# Supplementary Note: Side-Chain Swaps at the Interface Between a Nanobody and a Polyketide Cyclase-Like Protein

## The target and its site

The target was a protein from Pseudomonadota annotated as polyketide cyclase / dehydrase and lipid transport, a family whose members typically fold around a hydrophobic cavity. The sequence may be one domain of it. The binder was a nanobody. Both chains are numbered sequentially as shown.

Target sequence: MSSQFPFHREATVRVAAKPEAVFALLDDPQRLGAHMEKPSLMMAGATMKIETDSNKGKALGSVITLKGRVLGMALSVSEKVTDYAPPLRKSWETFGETHLLVVGAYRMGFVLTPDAGSSTLRVWIDYDWPAGRWARLLGKLLGRLYADWCVQRMAIDAVRAF

Starting nanobody sequence: QVQLVESGGGVVQTGDSLMLSCTVSGHTFSTTNIGWFRQTPRKQREFVAAIFYFGGDTIYGNSVKGRFTVSRDNAKNMVYLRMNSLKPEDTAVYFCAVLEPGKVITVDESDYDYWGQGTQVTVSS

Predicted complex (target, then binder):
Amino acid sequence: MSSQFPFHREATVRVAAKPEAVFALLDDPQRLGAHMEKPSLMMAGATMKIETDSNKGKALGSVITLKGRVLGMALSVSEKVTDYAPPLRKSWETFGETHLLVVGAYRMGFVLTPDAGSSTLRVWIDYDWPAGRWARLLGKLLGRLYADWCVQRMAIDAVRAF
Amino acid sequence: QVQLVESGGGVVQTGDSLMLSCTVSGHTFSTTNIGWFRQTPRKQREFVAAIFYFGGDTIYGNSVKGRFTVSRDNAKNMVYLRMNSLKPEDTAVYFCAVLEPGKVITVDESDYDYWGQGTQVTVSS
């Protein structure tokens, strides 16, 4: 893993499906949106709207924008797909300014390895402190929880789908 | 220093239930995922179950799904494995384990840093 981000979380699970099926599930914009919405709600009740470009997050360079509000504060982040190699891997990374509460810039992705008719799925996130001194204290406590939730949701949903 | 202590093993009959306990000390239990593994003499440790520290999510090995239930009690720093409808093939040494830093949930035994000494479960025909 790159050491440019100070924090890293990951999960590794076996999924009872071939990489093509697992990739198709995880590449689904509807499923991706549901996960991001749920973690945001658990982090102070924020709701996030997910907007995609014409490629719907399914191509290198595709852009996904998340916007929301909590307690009158606007939250926003834009992500760009930085690695797209179906059926084996996909990753994305924030770009531009991030306006989030508990994490700053991040990159996230998954890797599939074939395993005799099944797959080994690794889901990972690298993330930074949020901006500002007050936000850094909050991020120290809650940022790990949020990162763990993101990784957990993706990994467990894949296991349960098959 | 992290310590894990399993308890509750013993000899039971086919069809019985048994509950194992794991006490975790020296670790921040409330933010730690715990896995259960088992080992028979001729096989590598087999993943049994894991429970996430937030949200109550659980994952089970295929051979025990529907029969075993994992739960946790954060106030007591304990994780439990309730084993129902036991079969002779469930005979094994059962271990609880804590993930290495940077890991959330994994079924891969090589990703676990700290292990208990294990507790023997024997299911008679």

Everything said here about structure or binding was computed, not measured at the bench.

The modelled site had two parts. One was a target strand, His8 to Arg14, which ran beside the binder's CDR3. The other was a target helical face, including Arg144, Asp148, Trp149, Gln152, Arg153, Ile156 and Arg160, which met CDR1 and CDR2, with target Met42 nearby on a loop. Each candidate below was compared with the working design, which at the outset was the starting nanobody.

## CDR2 aromatics on the helical face

The swap Phe52Leu was predicted to be strongly harmful, and the working design stayed as it was. Binder Phe52, in CDR2, had packed on target Gln152. With leucine there, the model could not place the binder with confidence, so no new contacts can be read. Leucine is nonpolar too, so the likely loss was the breadth of the aromatic ring.

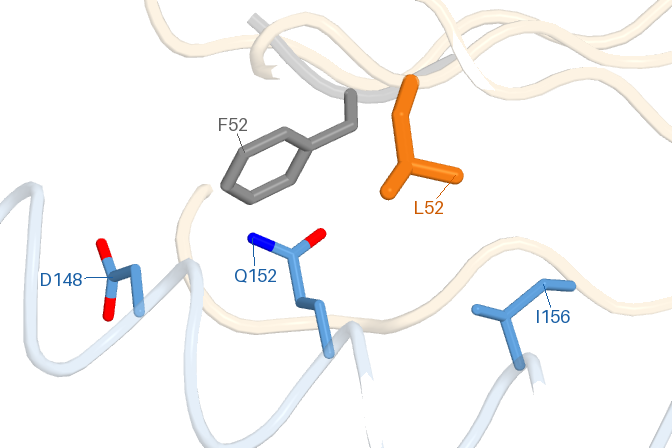
Phe52Leu, with the old side chain in gray, the new one in orange and target residues Asp148, Gln152 and Ile156 in blue. Throughout, dashed lines are the polar contacts of just the one model drawn; the text follows the consensus of the predictions, so the two can differ.

The next candidate paired Phe52Leu with Tyr53Ser. It too was predicted to be strongly harmful and was not kept. Binder Tyr53 had packed on target Leu145 and Asp148 and hydrogen-bonded to Asp148. Serine keeps a hydroxyl but is much smaller, which probably cost packing. The binder's placement was again uncertain, and since Phe52Leu had done badly alone, the share due to Tyr53Ser is unknown.

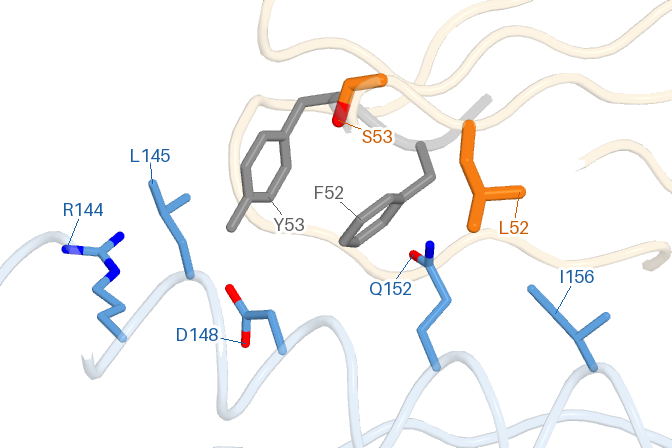
Phe52Leu and Tyr53Ser beside target residues Arg144, Leu145, Asp148, Gln152 and Ile156.

## CDR3 along the target strand

Val104Ile and Thr106Ile were made together in CDR3 and were predicted to be harmful, though less severely than the CDR2 swaps; the working design was retained. Binder Val104 had paired backbone to backbone with target Glu10 and packed on Glu10, Asp148 and Val151. Isoleucine gained packing on Arg9 and Ala11 but lost that pairing, and binder Ile105 and Val107 lost theirs with target Thr12. Residue 106 made little contact either way. The added bulk may have shifted the loop off the strand, but the two swaps were not separated.

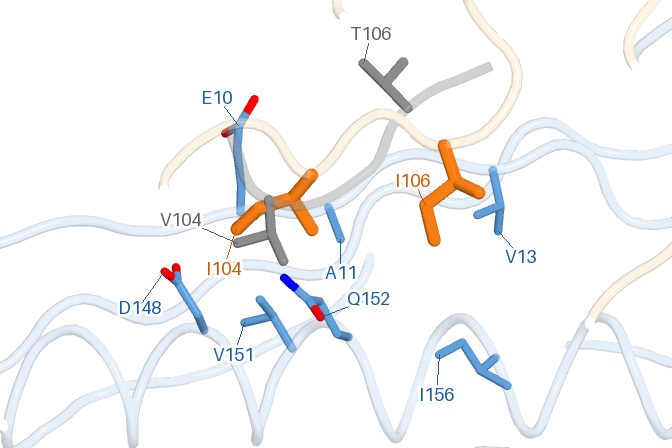
Val104Ile and Thr106Ile near target residues Glu10, Ala11, Val13, Asp148, Val151, Gln152 and Ile156.

## The acidic residue of CDR2

Asp57Glu was predicted to be strongly harmful, and the aspartate stayed. Binder Asp57 had formed salt bridges with target Arg153 and Arg160, hydrogen-bonded to Gln152, and packed on Gln152 and Ile156. Glutamate carries the same charge on a longer side chain, yet the model lost confidence in the whole arrangement. Length, rather than charge, was the likely problem.

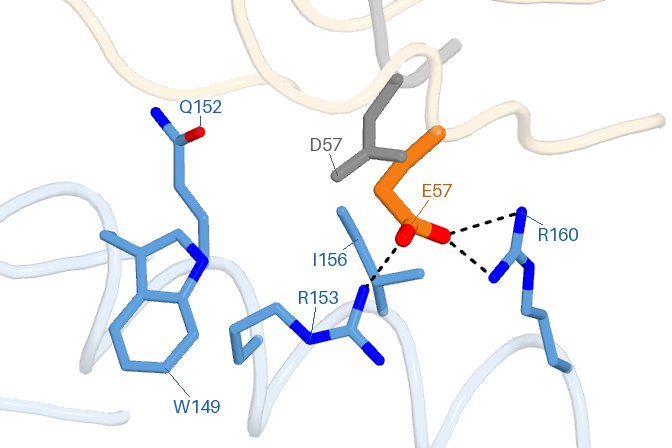
Asp57Glu with target residues Trp149, Gln152, Arg153, Ile156 and Arg160.

Phe54Val and Asp57Lys, tried together, were also predicted to be strongly harmful, so neither was adopted. Binder Phe54 had packed on target Met42 and Trp149, while Asp57 had held the two arginines. Lysine would bring a positive charge toward Arg153 and Arg160, where repulsion is expected. No reliable contacts were modelled, and the effect of valine at 54 cannot be told apart from that of lysine at 57.

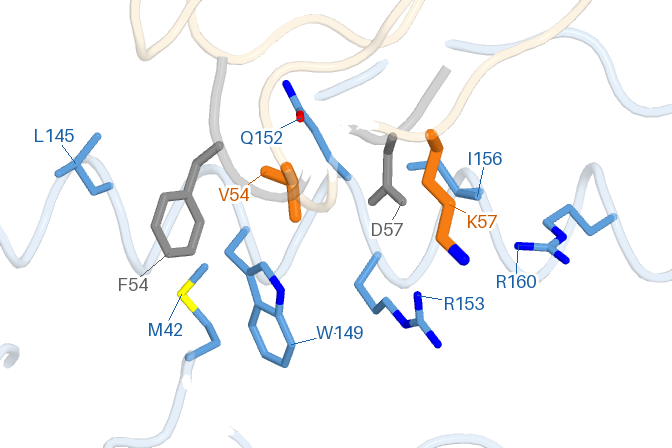
Phe54Val and Asp57Lys among target residues Met42, Leu145, Trp149, Gln152, Arg153, Ile156 and Arg160.

## Where CDR1 meets CDR2

Thr31Lys, in CDR1, was combined with Tyr53Phe, in CDR2. The pair was predicted to be strongly harmful, leaving the working design unchanged. The backbone of binder Thr31 had hydrogen-bonded to target Arg144, and Tyr53 had bonded to Asp148. Phenylalanine keeps the ring but has no hydroxyl for a hydrogen bond, a plausible part of the loss. Lysine also put a positive charge near Arg144. The binder's position was not settled by the model, and neither swap was tested alone.

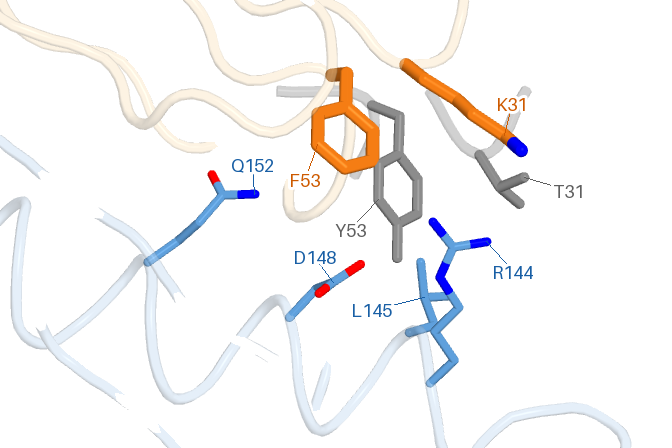
Thr31Lys and Tyr53Phe with target residues Arg144, Leu145, Asp148 and Gln152.

## The start of the CDR3 contact

Pro101Glu was predicted to be helpful and was carried forward into a new working design. Binder Pro101, just before the CDR3 residues that paired with the target strand, had made no steady contact. Glutamate formed a salt bridge with target Arg9, a natural match of opposite charges and the likeliest source of the gain. Asp57 no longer packed on Gln152, but its hydrogen bond and salt bridges remained.

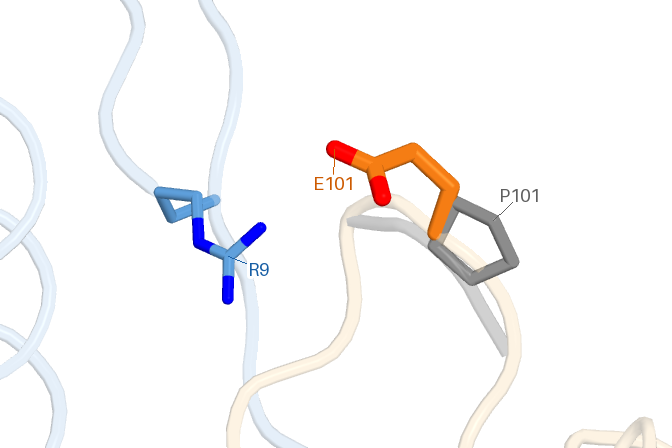
Pro101Glu and target residue Arg9.

## CDR2 on the helical face, revisited

Phe52Glu was predicted to be strongly harmful and was dropped. In the working design, binder Phe52 now packed on target Ile156 as well as Gln152. Glutamate offers neither a ring nor a nonpolar surface, so it was probably a poor replacement beside Ile156. The model gave no dependable placement from which to name new contacts.

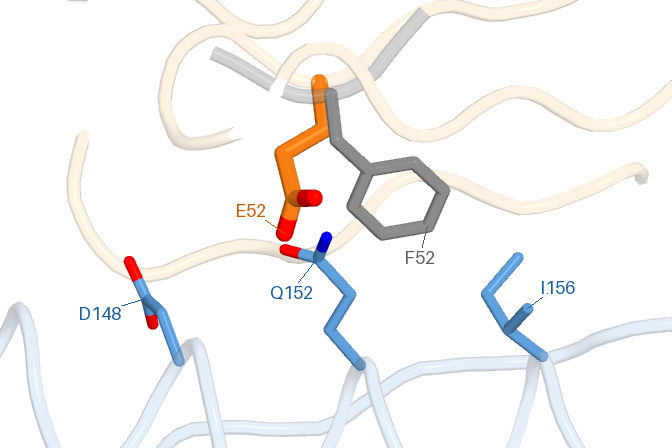
Phe52Glu laid onto the earlier design's pose, with target residues Asp148, Gln152 and Ile156.

Tyr53Arg and Phe54Tyr came as a pair, predicted to be strongly harmful; both original residues were kept. Binder Tyr53 had packed on Leu145 and Asp148 and bonded to Asp148. Phe54 had packed on Met42 and Trp149, and its backbone had hydrogen-bonded to Gln152. Arginine's charge is opposite to that of Asp148, so charge at that contact does not explain the result. Losing the tyrosine ring may have mattered, but the binder was not placed reliably and the two effects remain tangled.

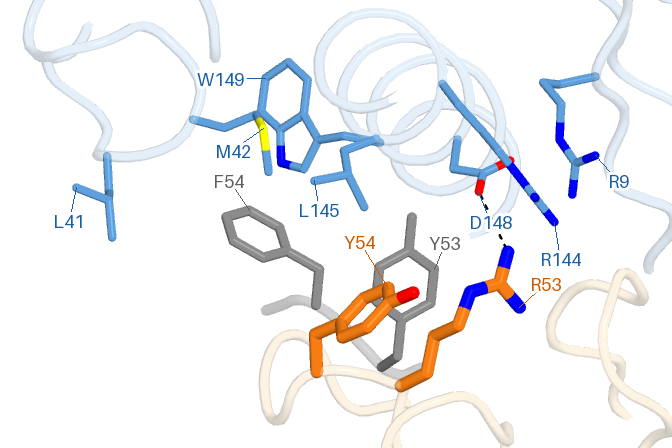
Tyr53Arg and Phe54Tyr near target residues Arg9, Leu41, Met42, Arg144, Leu145, Asp148 and Trp149.

Phe52Leu returned, this time with Thr106Leu, and the candidate was predicted to be strongly harmful. The working design stood. Here the contacts could be read: leucine at 52 still packed on Ile156 but no longer on Gln152. Hydrogen bonds from Thr31 to Arg144, and from Phe54 and Asp57 to Gln152, were also gone. Leu106 gained a backbone pairing with Thr12, and Thr58 a backbone bond to Arg160, but these did not make up the difference. The smaller, nonaromatic side chain at 52 probably contributed, as it had when tested alone.

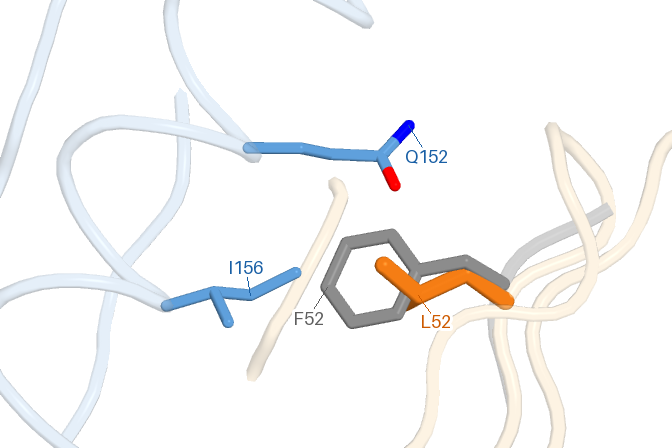
Phe52Leu with target residues Gln152 and Ile156.

Phe54Lys in CDR2 and Val107Thr in CDR3 were then joined in one candidate. It was predicted to be strongly harmful and was set aside. Binder Phe54 had packed on Met42 and Trp149; Val107 had packed on target Val13 and paired through its backbone with Thr12. A charged lysine was probably poorly suited to the nonpolar surroundings of residue 54. With no trustworthy placement, the part played by threonine at 107 stays open.

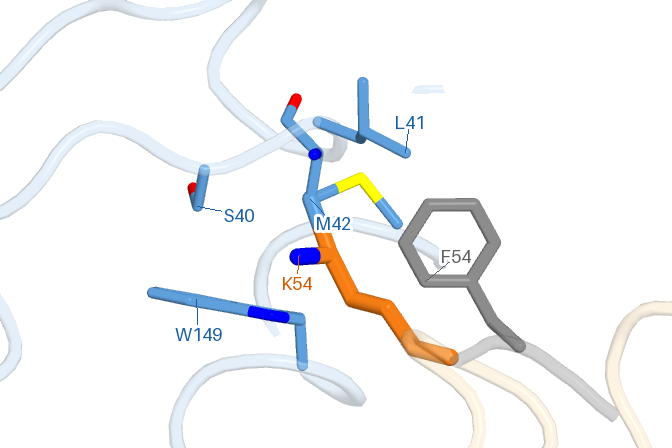
Phe54Lys with target residues Ser40, Leu41, Met42 and Trp149.

## The middle and far end of the CDR3 contact

Lys103Phe and Val107Ile were predicted to be helpful together, and both entered the working design. Binder Lys103 had packed on target Glu10 and formed a salt bridge with it. Phenylalanine gave up the salt bridge, kept the packing, and showed a backbone hydrogen bond to Arg9. Isoleucine at 107 kept its pairing with Thr12 and packed on Thr12, Val13 and Arg14, where valine had packed only on Val13. Its larger nonpolar side chain likely accounts for that wider contact, though the benefit cannot be assigned to either swap.

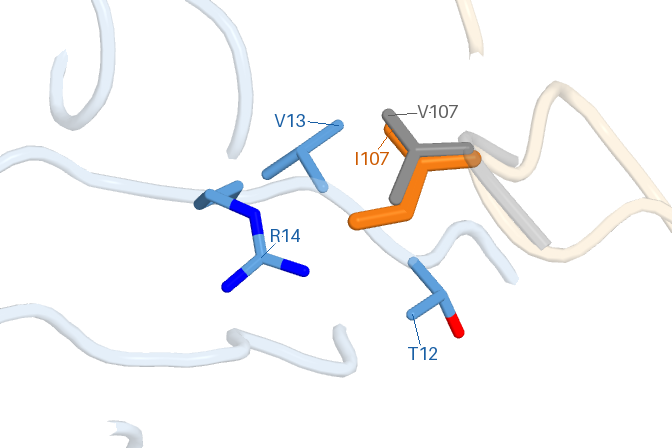
Val107Ile with target residues Thr12, Val13 and Arg14.

Tyr53Glu was next combined with Ile107Val, which reversed one of those changes. The candidate was predicted to be harmful, and the working design kept Tyr53 and Ile107. Glutamate at 53 gained a salt bridge with Arg144 but sat close to Asp148, a residue of like charge, where repulsion may have offset the gain. Valine at 107 kept its pairing with Thr12 but no longer packed on Arg14. Thr31 also lost its contacts with Arg144 and Leu145. The two swaps were not separated.

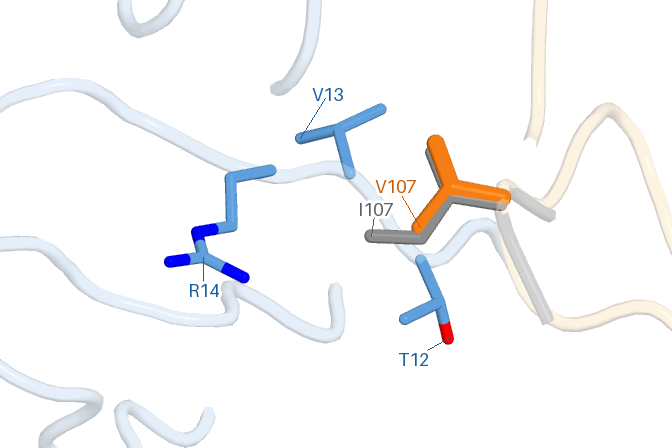
Ile107Val with target residues Thr12, Val13 and Arg14.

## CDR2 and its neighbors

Phe52Arg with Thr58His was predicted to be strongly harmful, and neither swap was retained. Binder Phe52 had packed on Gln152 and Ile156, while Thr58 had made only slight contact with Ile156. Arginine, charged and without an aromatic ring, was probably a poor stand-in for phenylalanine. The modelled placement was too uncertain to show what histidine did.

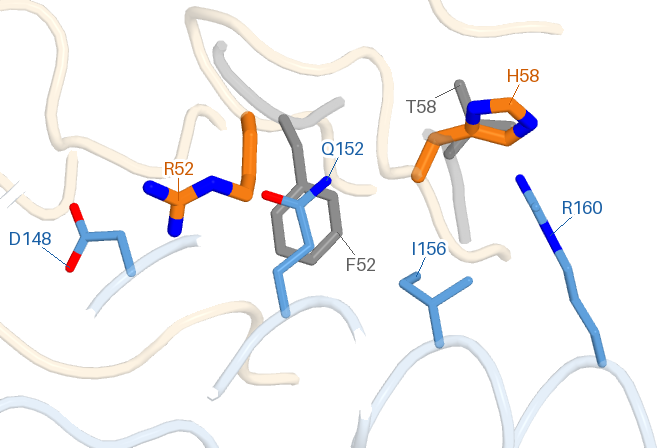
Phe52Arg and Thr58His laid onto the earlier design's pose, with target residues Asp148, Gln152, Ile156 and Arg160.

Phe54Leu and Thr106Ser, made together, were predicted to be helpful and became part of the working design. Leucine at 54 still packed on Met42 and Trp149, added Asp148, and kept the backbone hydrogen bond to Gln152. This suggests that a nonpolar side chain sufficed there without a ring. Ser106, like the threonine before it, made little contact with Thr12. Thr31 gained a further hydrogen bond to Arg144. The contacts changed mainly around residue 54, but the credit remains shared.

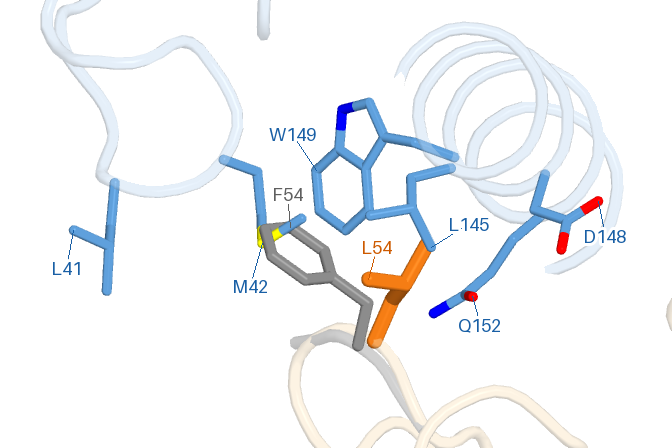
Phe54Leu with target residues Leu41, Met42, Leu145, Asp148, Trp149 and Gln152.

## The best design and what this target wants

That working design was the overall best, predicted to be far better than the starting nanobody, with a confidently modelled interface.

Final nanobody sequence: QVQLVESGGGVVQTGDSLMLSCTVSGHTFSTTNIGWFRQTPRKQREFVAAIFYLGGDTIYGNSVKGRFTVSRDNAKNMVYLRMNSLKPEDTAVYFCAVLEEGFVISIDESDYDYWGQGTQVTVSS

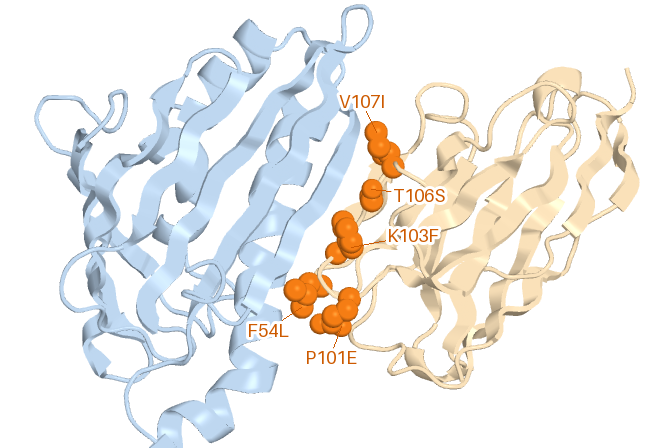
The whole final complex, with the target in pale blue, the binder in pale orange and the side chains that differ from the start as orange spheres.

On the helical face, the predictions favored keeping phenylalanine at binder position 52: leucine failed alone, as did glutamate, and arginine failed in a pair. They favored aspartate at 57, matched to Arg153 and Arg160; even glutamate did poorly. Tyrosine at 53 was the best option seen, with packing and a hydrogen bond at Asp148, although every replacement was tested alongside another swap. Position 54 accepted leucine beside Met42 and Trp149, while the pairs containing valine, tyrosine or lysine there did badly.

Along the target strand, the predictions favored an acidic side chain at 101 to meet Arg9, the clearest single gain. They also favored phenylalanine at 103 with isoleucine at 107, as a pair, and preserving the CDR3 backbone pairing with Glu10 and Thr12. Extra bulk at 104 and 106 coincided with losing much of that pairing, so it is best approached with caution. Position 106 itself touched little, and serine was accepted there alongside Leu54.